Side-chain changes in a nanobody against an LprI-like protein

The target is the lysozyme inhibitor LprI-like N-terminal domain-containing protein from Enterococcus columbae.

Target sequence: MDLLQAADAEYQQWDQLLNQIYTSLMQLLPTDKAQQLKQEEINWINEKENKANAIYNQQNNGSLNRLEAMNSRISSTKERCYALIQQYM

Starting nanobody, numbered sequentially along the chain: QVQLVESGGGLVQAGGSLRLSCAASGRTFSNYTMAWFRQAPGKEREFVAAVSSYGSTNYADSVKGRFTISRDNAKNTVFLQMNSLKPEDTAVYYCAAGYSSSLPLLELSLAYWGQGTQVTVSS

Structure prediction before any mutation:
């Protein structure tokens, strides 16, 4: 499916950027702030995926639900990139 | 809950091959990134390979070209084909499942871990 494959590729690009931001912050922040950020990202990952899985598990349009769940991951990850840049950089 | 059970480990001569399997129980297998990690005695656990819910793969540099990860969503199973094995590949291999992410956040997202299967490569 071209749309799902394209959405996956876009998600991977935002995910890679988030991981680059996270890696940079872990090197720049003092130890206590770095540990706080690590816990924040664990919590954020759970929240992002709970939202996407709720969309995926809706019983009304399986293939569309899969695409919409991926779009949720893209939106959440993009927002997280901007939030970390604004807060720490 | 997701349970993960590895199999396929054993003793093999250097240069040989093994295929590890990881059977997952749970209805949401297709949404998970599946990964293999390994831990040699006295060393930290290290990433080996991952396959996303949509089929994208990543490998540690030390195994790239020798190991292949794959998944069969219909059977809720992930595989690690290990070729050209070296003594330094000796470790307990763990299957893990979690949310789609790349390293380093991938390891933080892995919520379910198997008990491990021993791979021993003799010279």
């Amino acid at each position: 499916m071209d749309l799902l494959q394209a959405a996956d590729a876009e998600y991977q690009q935002w995910d890679q950027l988030l991981n680059q931001i996270y890696t940079s912050l872990m090197q720049l922040l003092p130890t206590d702030k770095a540990q706080q950020l690590k816990q924040e990202e664990i919590n954020w990952i759970n929240e992002k995926e709970n939202k996407a899985n709720a969309i995926y598990n809706q019983q009304n349009n399986g293939s569309l639900n899969r695409l919409e769940a991926m779009n949720s991951r893209i939106s959440s990850t993009k927002e997280r990139c901007y939030a970390l840049i604004q807060q720490y950089m | 809950q997701v349970q993960l059970v590895e199999s396929g480990g054993g003793l093999v001569q250097a240069g040989g091959s093994l295929r590890l399997s990881c059977a997952a129980s749970g209805r949401t297998f297709s949404n998970y990134t599946m990964a293999w990690f390994r831990q040699a005695p006295g060393k930290e656990r290290e990433f080996v390979a991952a396959v996303s819910s949509y089929g994208s793969t990543n490998y540690a540099d030390s195994v790239k070209g020798r190991f292949t990860i794959s998944r069969d969503n219909a059977k809720n199973t992930v595989f690690l084909q290990m070729n050209s094995l070296k003594p330094e590949d000796t470790a307990v291999y763990y299957c893990a499942a979690g949310y789609s992410s790349s390293l380093p956040l991938l390891e933080l997202s892995l919520a379910y871990w198997g008990q491990g299967t021993q791979v021993t490569v003799s010279s």

All structures and binding effects described here are computed, and none is measured.

The first design, p.Leu103Ile + p.Leu108Val, comes out behind the starting nanobody in the prediction. In the binder's CDR3 loop, Leu108 originally rests against target Lys38 and Ile42, while Leu103 grazes target Asn19. A shorter valine may reach its partners less well, but the variant has no reliable pose to confirm this. The start remains the incumbent, the best design so far.

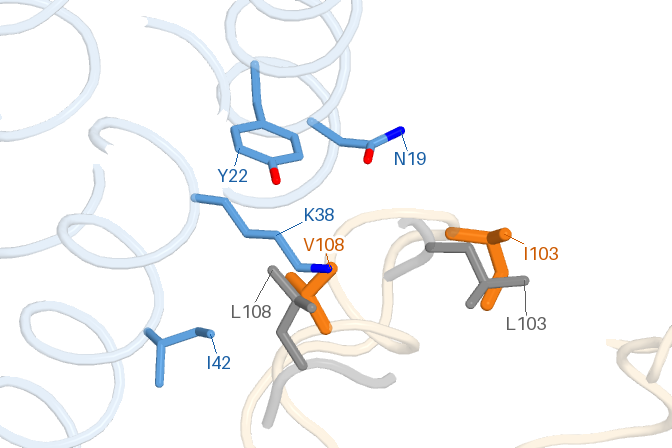
The changes p.Leu103Ile + p.Leu108Val are shown with old side chains gray, new ones orange, and target Asn19, Tyr22, Lys38 and Ile42 blue. These views use one predicted model apiece and draw its polar contacts as dashes; only those that persist from model to model count as bonds in the text.

With p.Tyr32Arg + p.Ser52Asn, predicted binding falls far behind. Binder Tyr32 has no stable partner beforehand, and Ser52 only brushes target Asp8 and Gln12. The variant cannot be placed confidently, and these sparse contacts do not explain the loss.

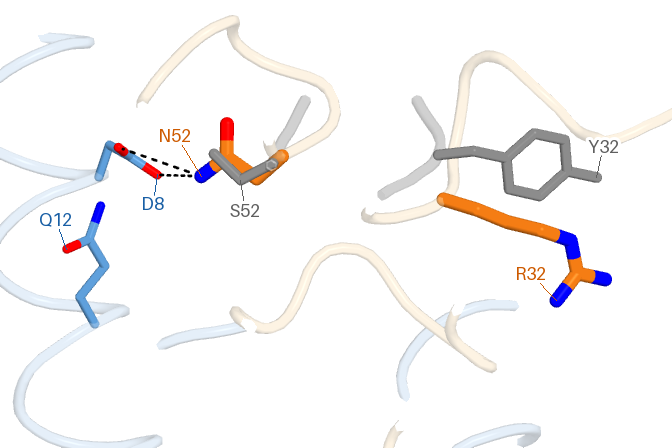
The changes p.Tyr32Arg + p.Ser52Asn appear with target Asp8 and Gln12.

The prediction puts p.Ser52Trp + p.Tyr54Lys far behind. In CDR2, binder Tyr54 lies against target Asp8, Arg66 and Met70. Lysine might repel that arginine, or the bulky tryptophan might crowd the site, but no dependable pose emerges to test either idea.

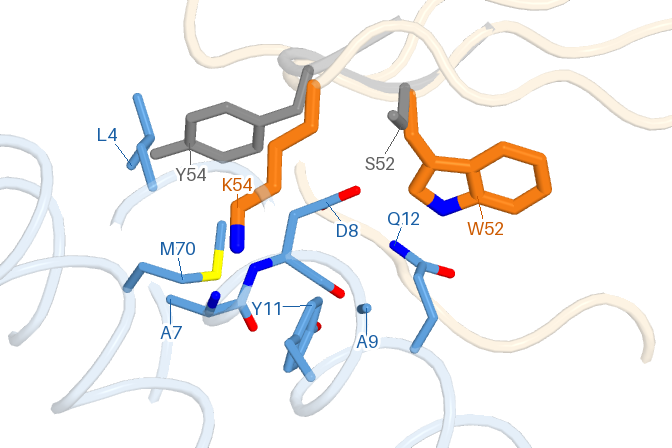
Overlaid on the earlier pose, p.Ser52Trp + p.Tyr54Lys appears with target Asp8, Gln12 and Met70.

Next, p.Ser52Arg + p.Tyr54Leu comes out ahead in the prediction. Where serine hardly reaches, binder Arg52 forms a salt bridge with target Asp8 and leans on target Gln12. Binder Leu54 keeps tyrosine's contact with target Asp8 but exchanges target Arg66 and Met70 for Leu4. In CDR3, Tyr99 leaves target Ile45, and Ser102 trades a hydrogen bond to target Asn19 for packing. Pairing opposite charges and bringing two leucines together could both help. Both changes carry forward in the new incumbent.

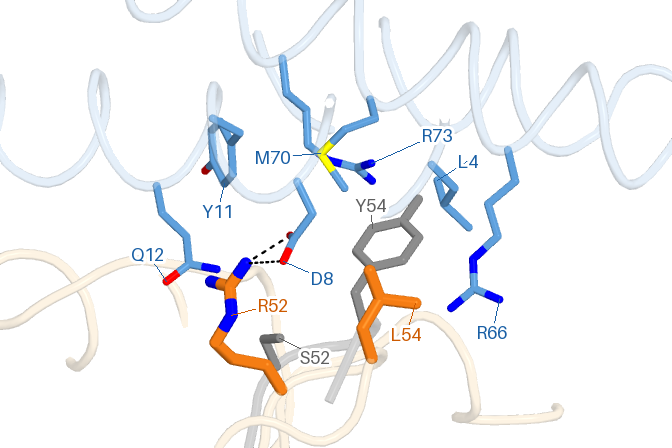
Target Leu4, Asp8, Gln12 and Arg66 are drawn with p.Ser52Arg + p.Tyr54Leu.

Against this incumbent, p.Leu54Tyr + p.Leu103Tyr lands behind in the prediction. Binder Tyr54 retains target Leu4 and Asp8 and adds Gln5, while position 103 stays marginal. Binder Tyr99 gains packing, but Ser100 loses its backbone hydrogen bond to target Tyr11. Extra contact need not mean a better fit.

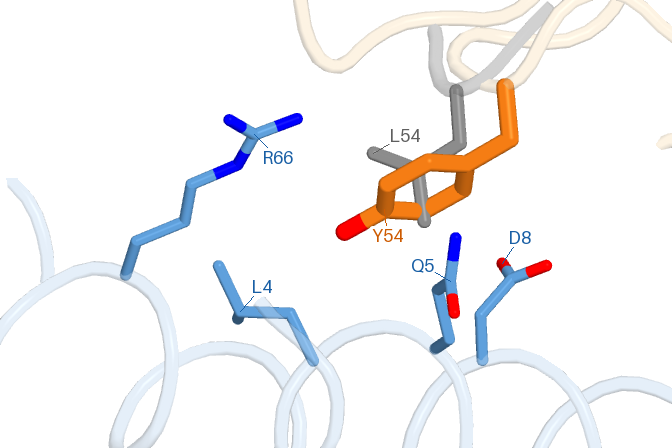
The change p.Leu54Tyr appears beside target Leu4, Gln5 and Asp8.

The design p.Arg52Asn + p.Tyr99Pro comes out behind in the prediction. Binder Asn52 offers target Asp8 a hydrogen bond in place of the salt bridge and no longer rests on target Gln12. Binder Pro99 keeps tyrosine's contact with target Glu49 and adds Ile45, apparently without making up the difference.

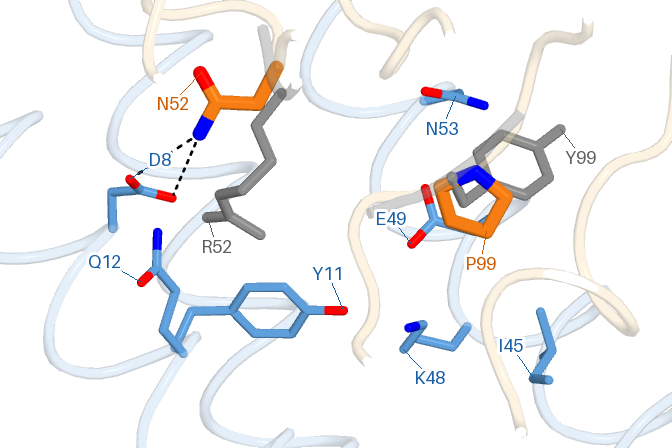
Target Asp8, Gln12, Ile45 and Glu49 accompany p.Arg52Asn + p.Tyr99Pro.

For p.Arg52Ser + p.Tyr99Pro, the predicted result is far behind the incumbent. Proline makes the same contacts as in the previous design, but binder Ser52 holds nothing steadily, although Ser56 picks up a hydrogen bond to target Asp8. The two designs differ only at position 52, suggesting that a side chain able to reach the aspartate is valuable there.

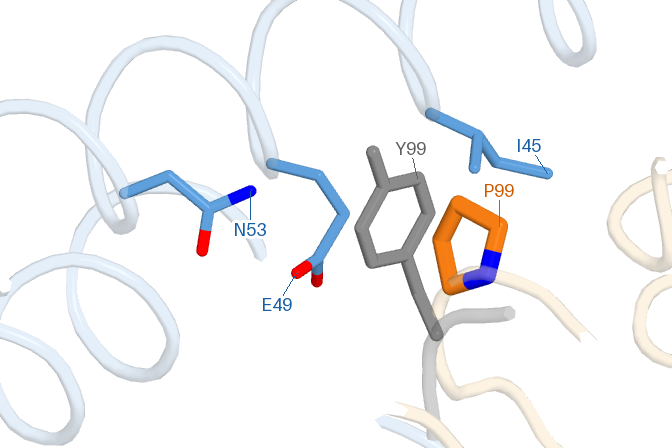
The change p.Tyr99Pro appears with target Ile45, Glu49 and Asn53.

The prediction places p.Asn58Thr + p.Ala111Arg ahead. Binder position 58 has no lasting target contact before or after. At 111, alanine has none either, whereas the long arginine donates a hydrogen bond to target Asn46. That bond is the likelier explanation, though neither change is tested alone. This design becomes the incumbent.

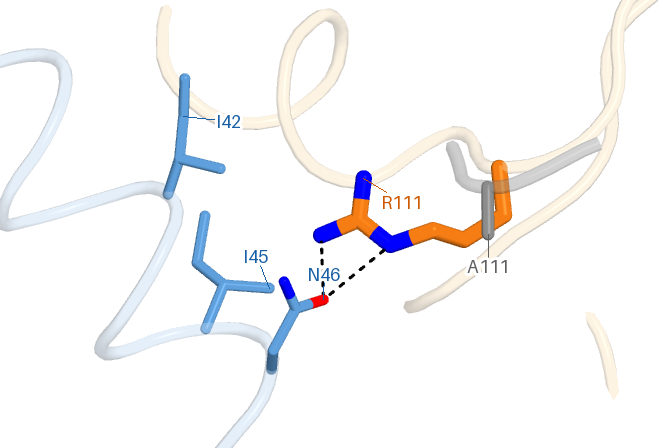
Target Ile42, Ile45 and Asn46 are shown with p.Ala111Arg.

Adding p.Tyr99Arg + p.Leu106Gln leaves the nanobody far behind in the prediction. In the incumbent, Tyr99 sits against target Glu49 and Leu106 has no steady target partner. Arginine might seem a natural match for glutamate, yet no trustworthy pose results, and the cause remains unclear.

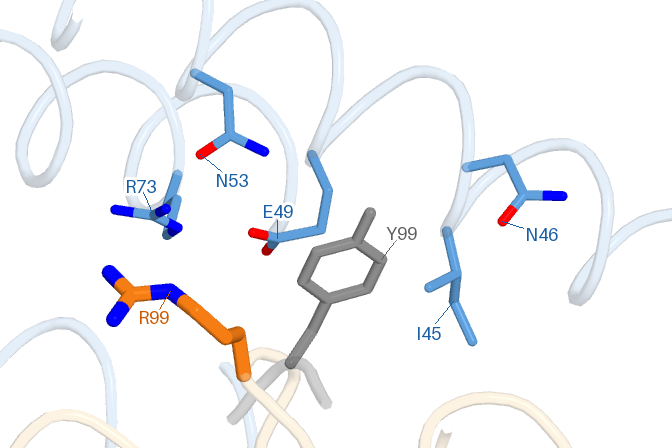
The change p.Tyr99Arg appears with target Ile45, Glu49 and Arg73.

The pair p.Leu105Gly + p.Leu106Gln comes out far behind in the prediction, with no reliable pose. Binder Leu105 normally nestles among target Leu18, Asn19, Tyr22 and Glu41, its backbone hydrogen-bonded to that asparagine. Glycine removes the side chain, probably emptying this patch and loosening the loop.

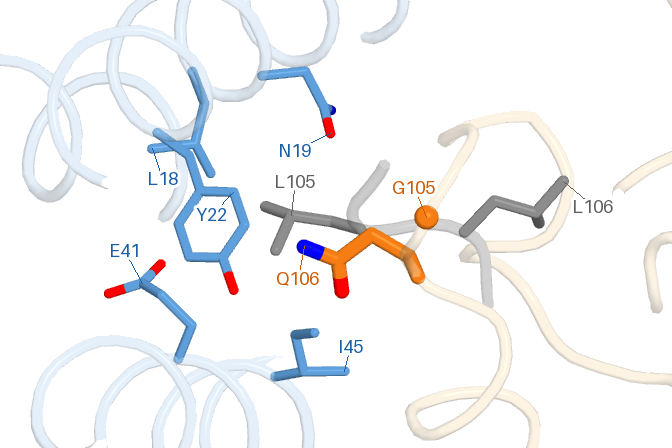
Laid onto the earlier pose, p.Leu105Gly + p.Leu106Gln appears with target Leu18, Asn19, Tyr22 and Glu41.

With p.Arg52Tyr + p.Leu103Gly, the design drops far behind in the prediction. Binder Tyr52 loses the salt bridge to target Asp8 and merely skims Gln12, while binder position 103 remains peripheral. The pose shifts, separating binder Leu54 from target Leu4 and breaking binder Ser100's bond to target Tyr11. Both lost charge and added flexibility could contribute.

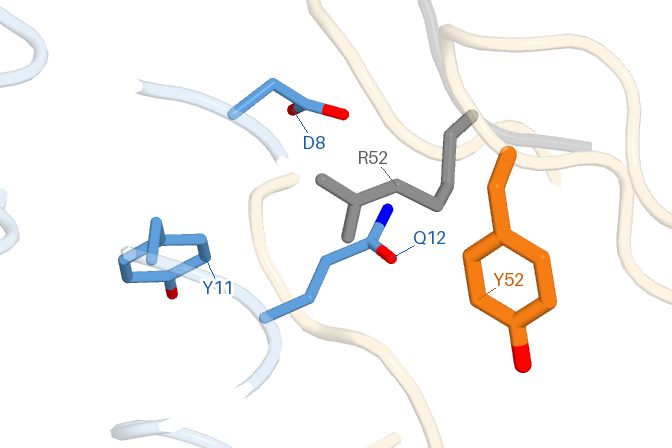
The change p.Arg52Tyr is drawn with target Asp8, Tyr11 and Gln12.

The prediction sets p.Arg52Leu + p.Ser109Thr far behind. Binder Leu52 preserves packing against target Gln12 but cannot pair with Asp8's charge, and binder Thr109 touches target Ile45 as serine does. Binder Ser101 and Ser102 also lose contacts with target Asn19. Nonpolar bulk seems a poor substitute for arginine.

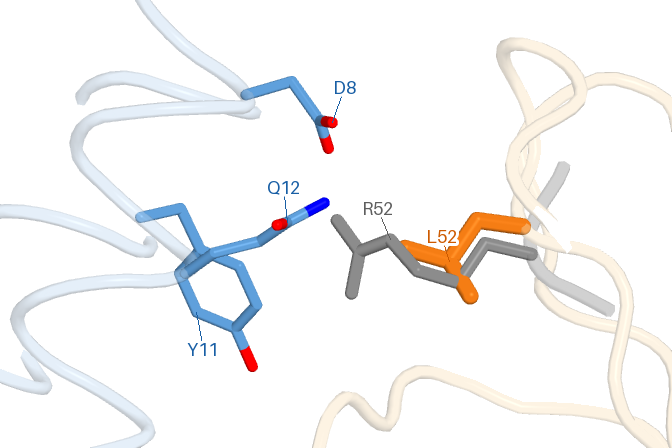
Target Asp8, Tyr11 and Gln12 accompany p.Arg52Leu.

Next, p.Pro104Leu + p.Leu105Gly falls far behind in the prediction and cannot be positioned with confidence. The incumbent's Pro104 lies against target Asn19 and Tyr22, sharing them with binder Leu105. Removing a rigid proline and its hydrophobic neighbor together plausibly costs both loop shape and packing.

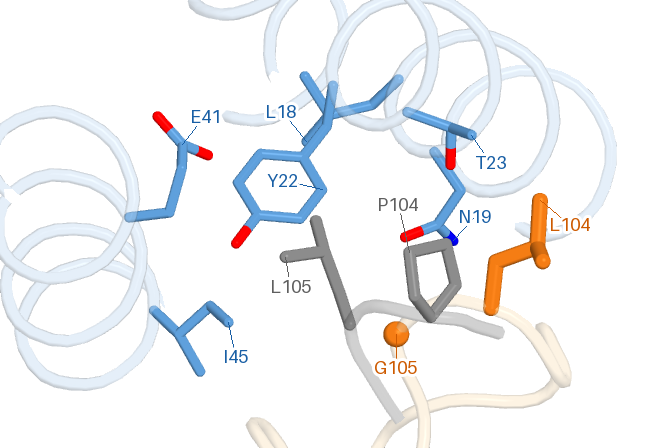
The changes p.Pro104Leu + p.Leu105Gly appear with target Leu18, Asn19 and Tyr22.

Combining p.Arg52Tyr + p.Ser109Gly puts predicted binding far behind. Tyrosine again forfeits the salt bridge to target Asp8, and glycine keeps little of serine's contact with target Ile45. New packing by binder Tyr99 against target Tyr11, Met70 and Arg73 evidently does not compensate.

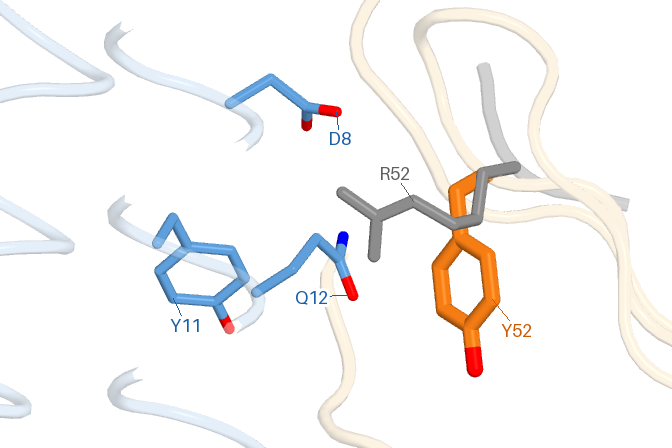
Target Asp8, Tyr11 and Gln12 are shown around p.Arg52Tyr.

The design p.Asn31Leu + p.Tyr99Arg comes out far behind in the prediction. In CDR1, position 31 loses its faint touch on target Tyr56 and Arg66. Binder Arg99 adds a salt bridge to its packing on target Glu49, but also approaches the positive target Arg73, and binder Ser101 loses its hydrogen bond to target Asn19. Repulsion and rearranged loop bonds may outweigh the new attraction.

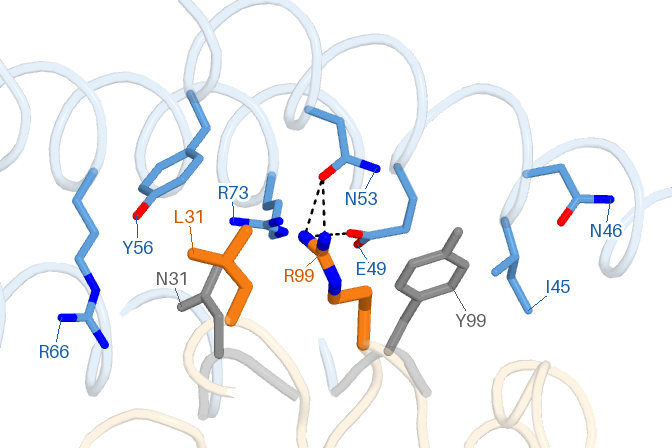
Target Glu49, Tyr56, Arg66 and Arg73 accompany p.Asn31Leu + p.Tyr99Arg.

In the prediction, p.Tyr99Arg + p.Leu105Gly trails far behind. No credible pose shows what replaces tyrosine's contact with target Glu49 or leucine's packing around target Tyr22. Each change has already appeared in losing pairs, so either or both may be responsible.

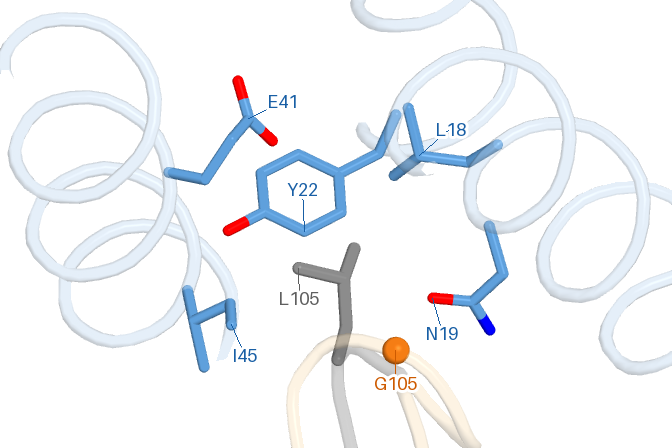
The change p.Leu105Gly appears with target Leu18, Asn19, Tyr22 and Glu41.

With p.Leu108Arg + p.Ser109Gly, the nanobody comes out far behind in the prediction, its placement uncertain. Binder Leu108 and Ser109 ordinarily cover target Lys38, Ile42 and Ile45. Arginine would bring positive charge to a largely nonpolar patch beside a lysine, and glycine would offer less surface, either of which could hurt.

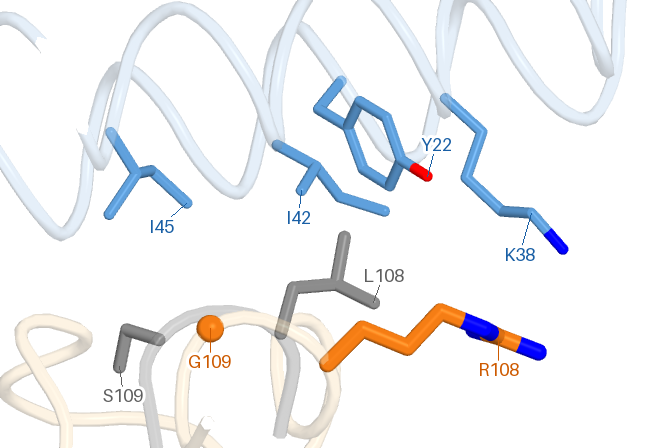
Target Lys38, Ile42 and Ile45 are drawn with p.Leu108Arg + p.Ser109Gly.

The prediction leaves p.Tyr99Asn + p.Leu103Gln behind the incumbent. Binder Asn99 still meets target Glu49, and binder Gln103 still only grazes target Asn19, to which binder Ser102 gains a backbone hydrogen bond. These contacts do not account for the decline.

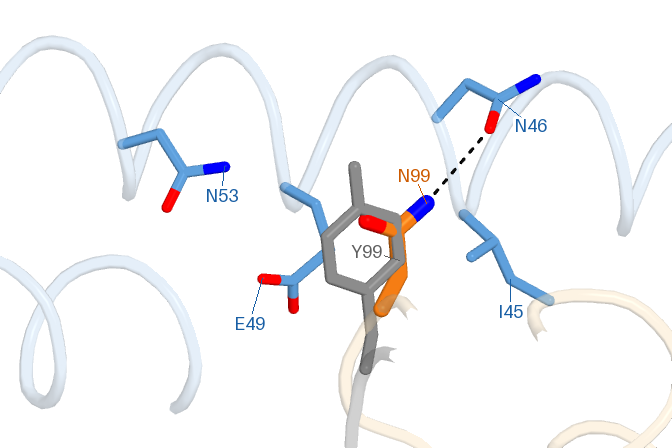
The change p.Tyr99Asn appears with target Ile45, Asn46 and Glu49.

The best design overall carries p.Ser52Arg + p.Tyr54Leu + p.Asn58Thr + p.Ala111Arg. It comes out far ahead of the start in the prediction, with moderate confidence in its modelled interface.

Final sequence: QVQLVESGGGLVQAGGSLRLSCAASGRTFSNYTMAWFRQAPGKEREFVAAVRSLGSTTYADSVKGRFTISRDNAKNTVFLQMNSLKPEDTAVYYCAAGYSSSLPLLELSLRYWGQGTQVTVSS

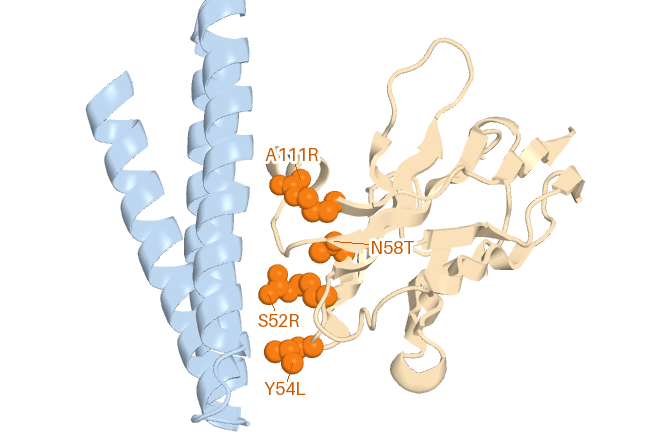
The whole final complex shows the target in pale blue, the binder in pale orange, and side chains differing from the start as orange spheres.

Against this target, the predictions favor a CDR2 with arginine at 52 to pair with target Asp8, and leucine at 54 beside target Leu4. In CDR3, they favor keeping the serines at 100 to 102, which hydrogen-bond to target Tyr11, Asp15 and Asn19. Binder Pro104 and Leu105 supply nonpolar packing around target Tyr22, while binder Leu108 and Ser109 cover target Ile42 and Ile45. The favored design also keeps tyrosine at 99 against target Glu49 and reaches target Asn46 with arginine at 111.

The predictions disfavor replacing Arg52 with an uncharged residue, placing glycine at 103, 105 or 109, shortening or charging Leu108, and putting arginine at 99 near target Arg73. Because every design changes two positions at once, these preferences are best supported where they recur with different partners, as at binder positions 52, 99 and 105.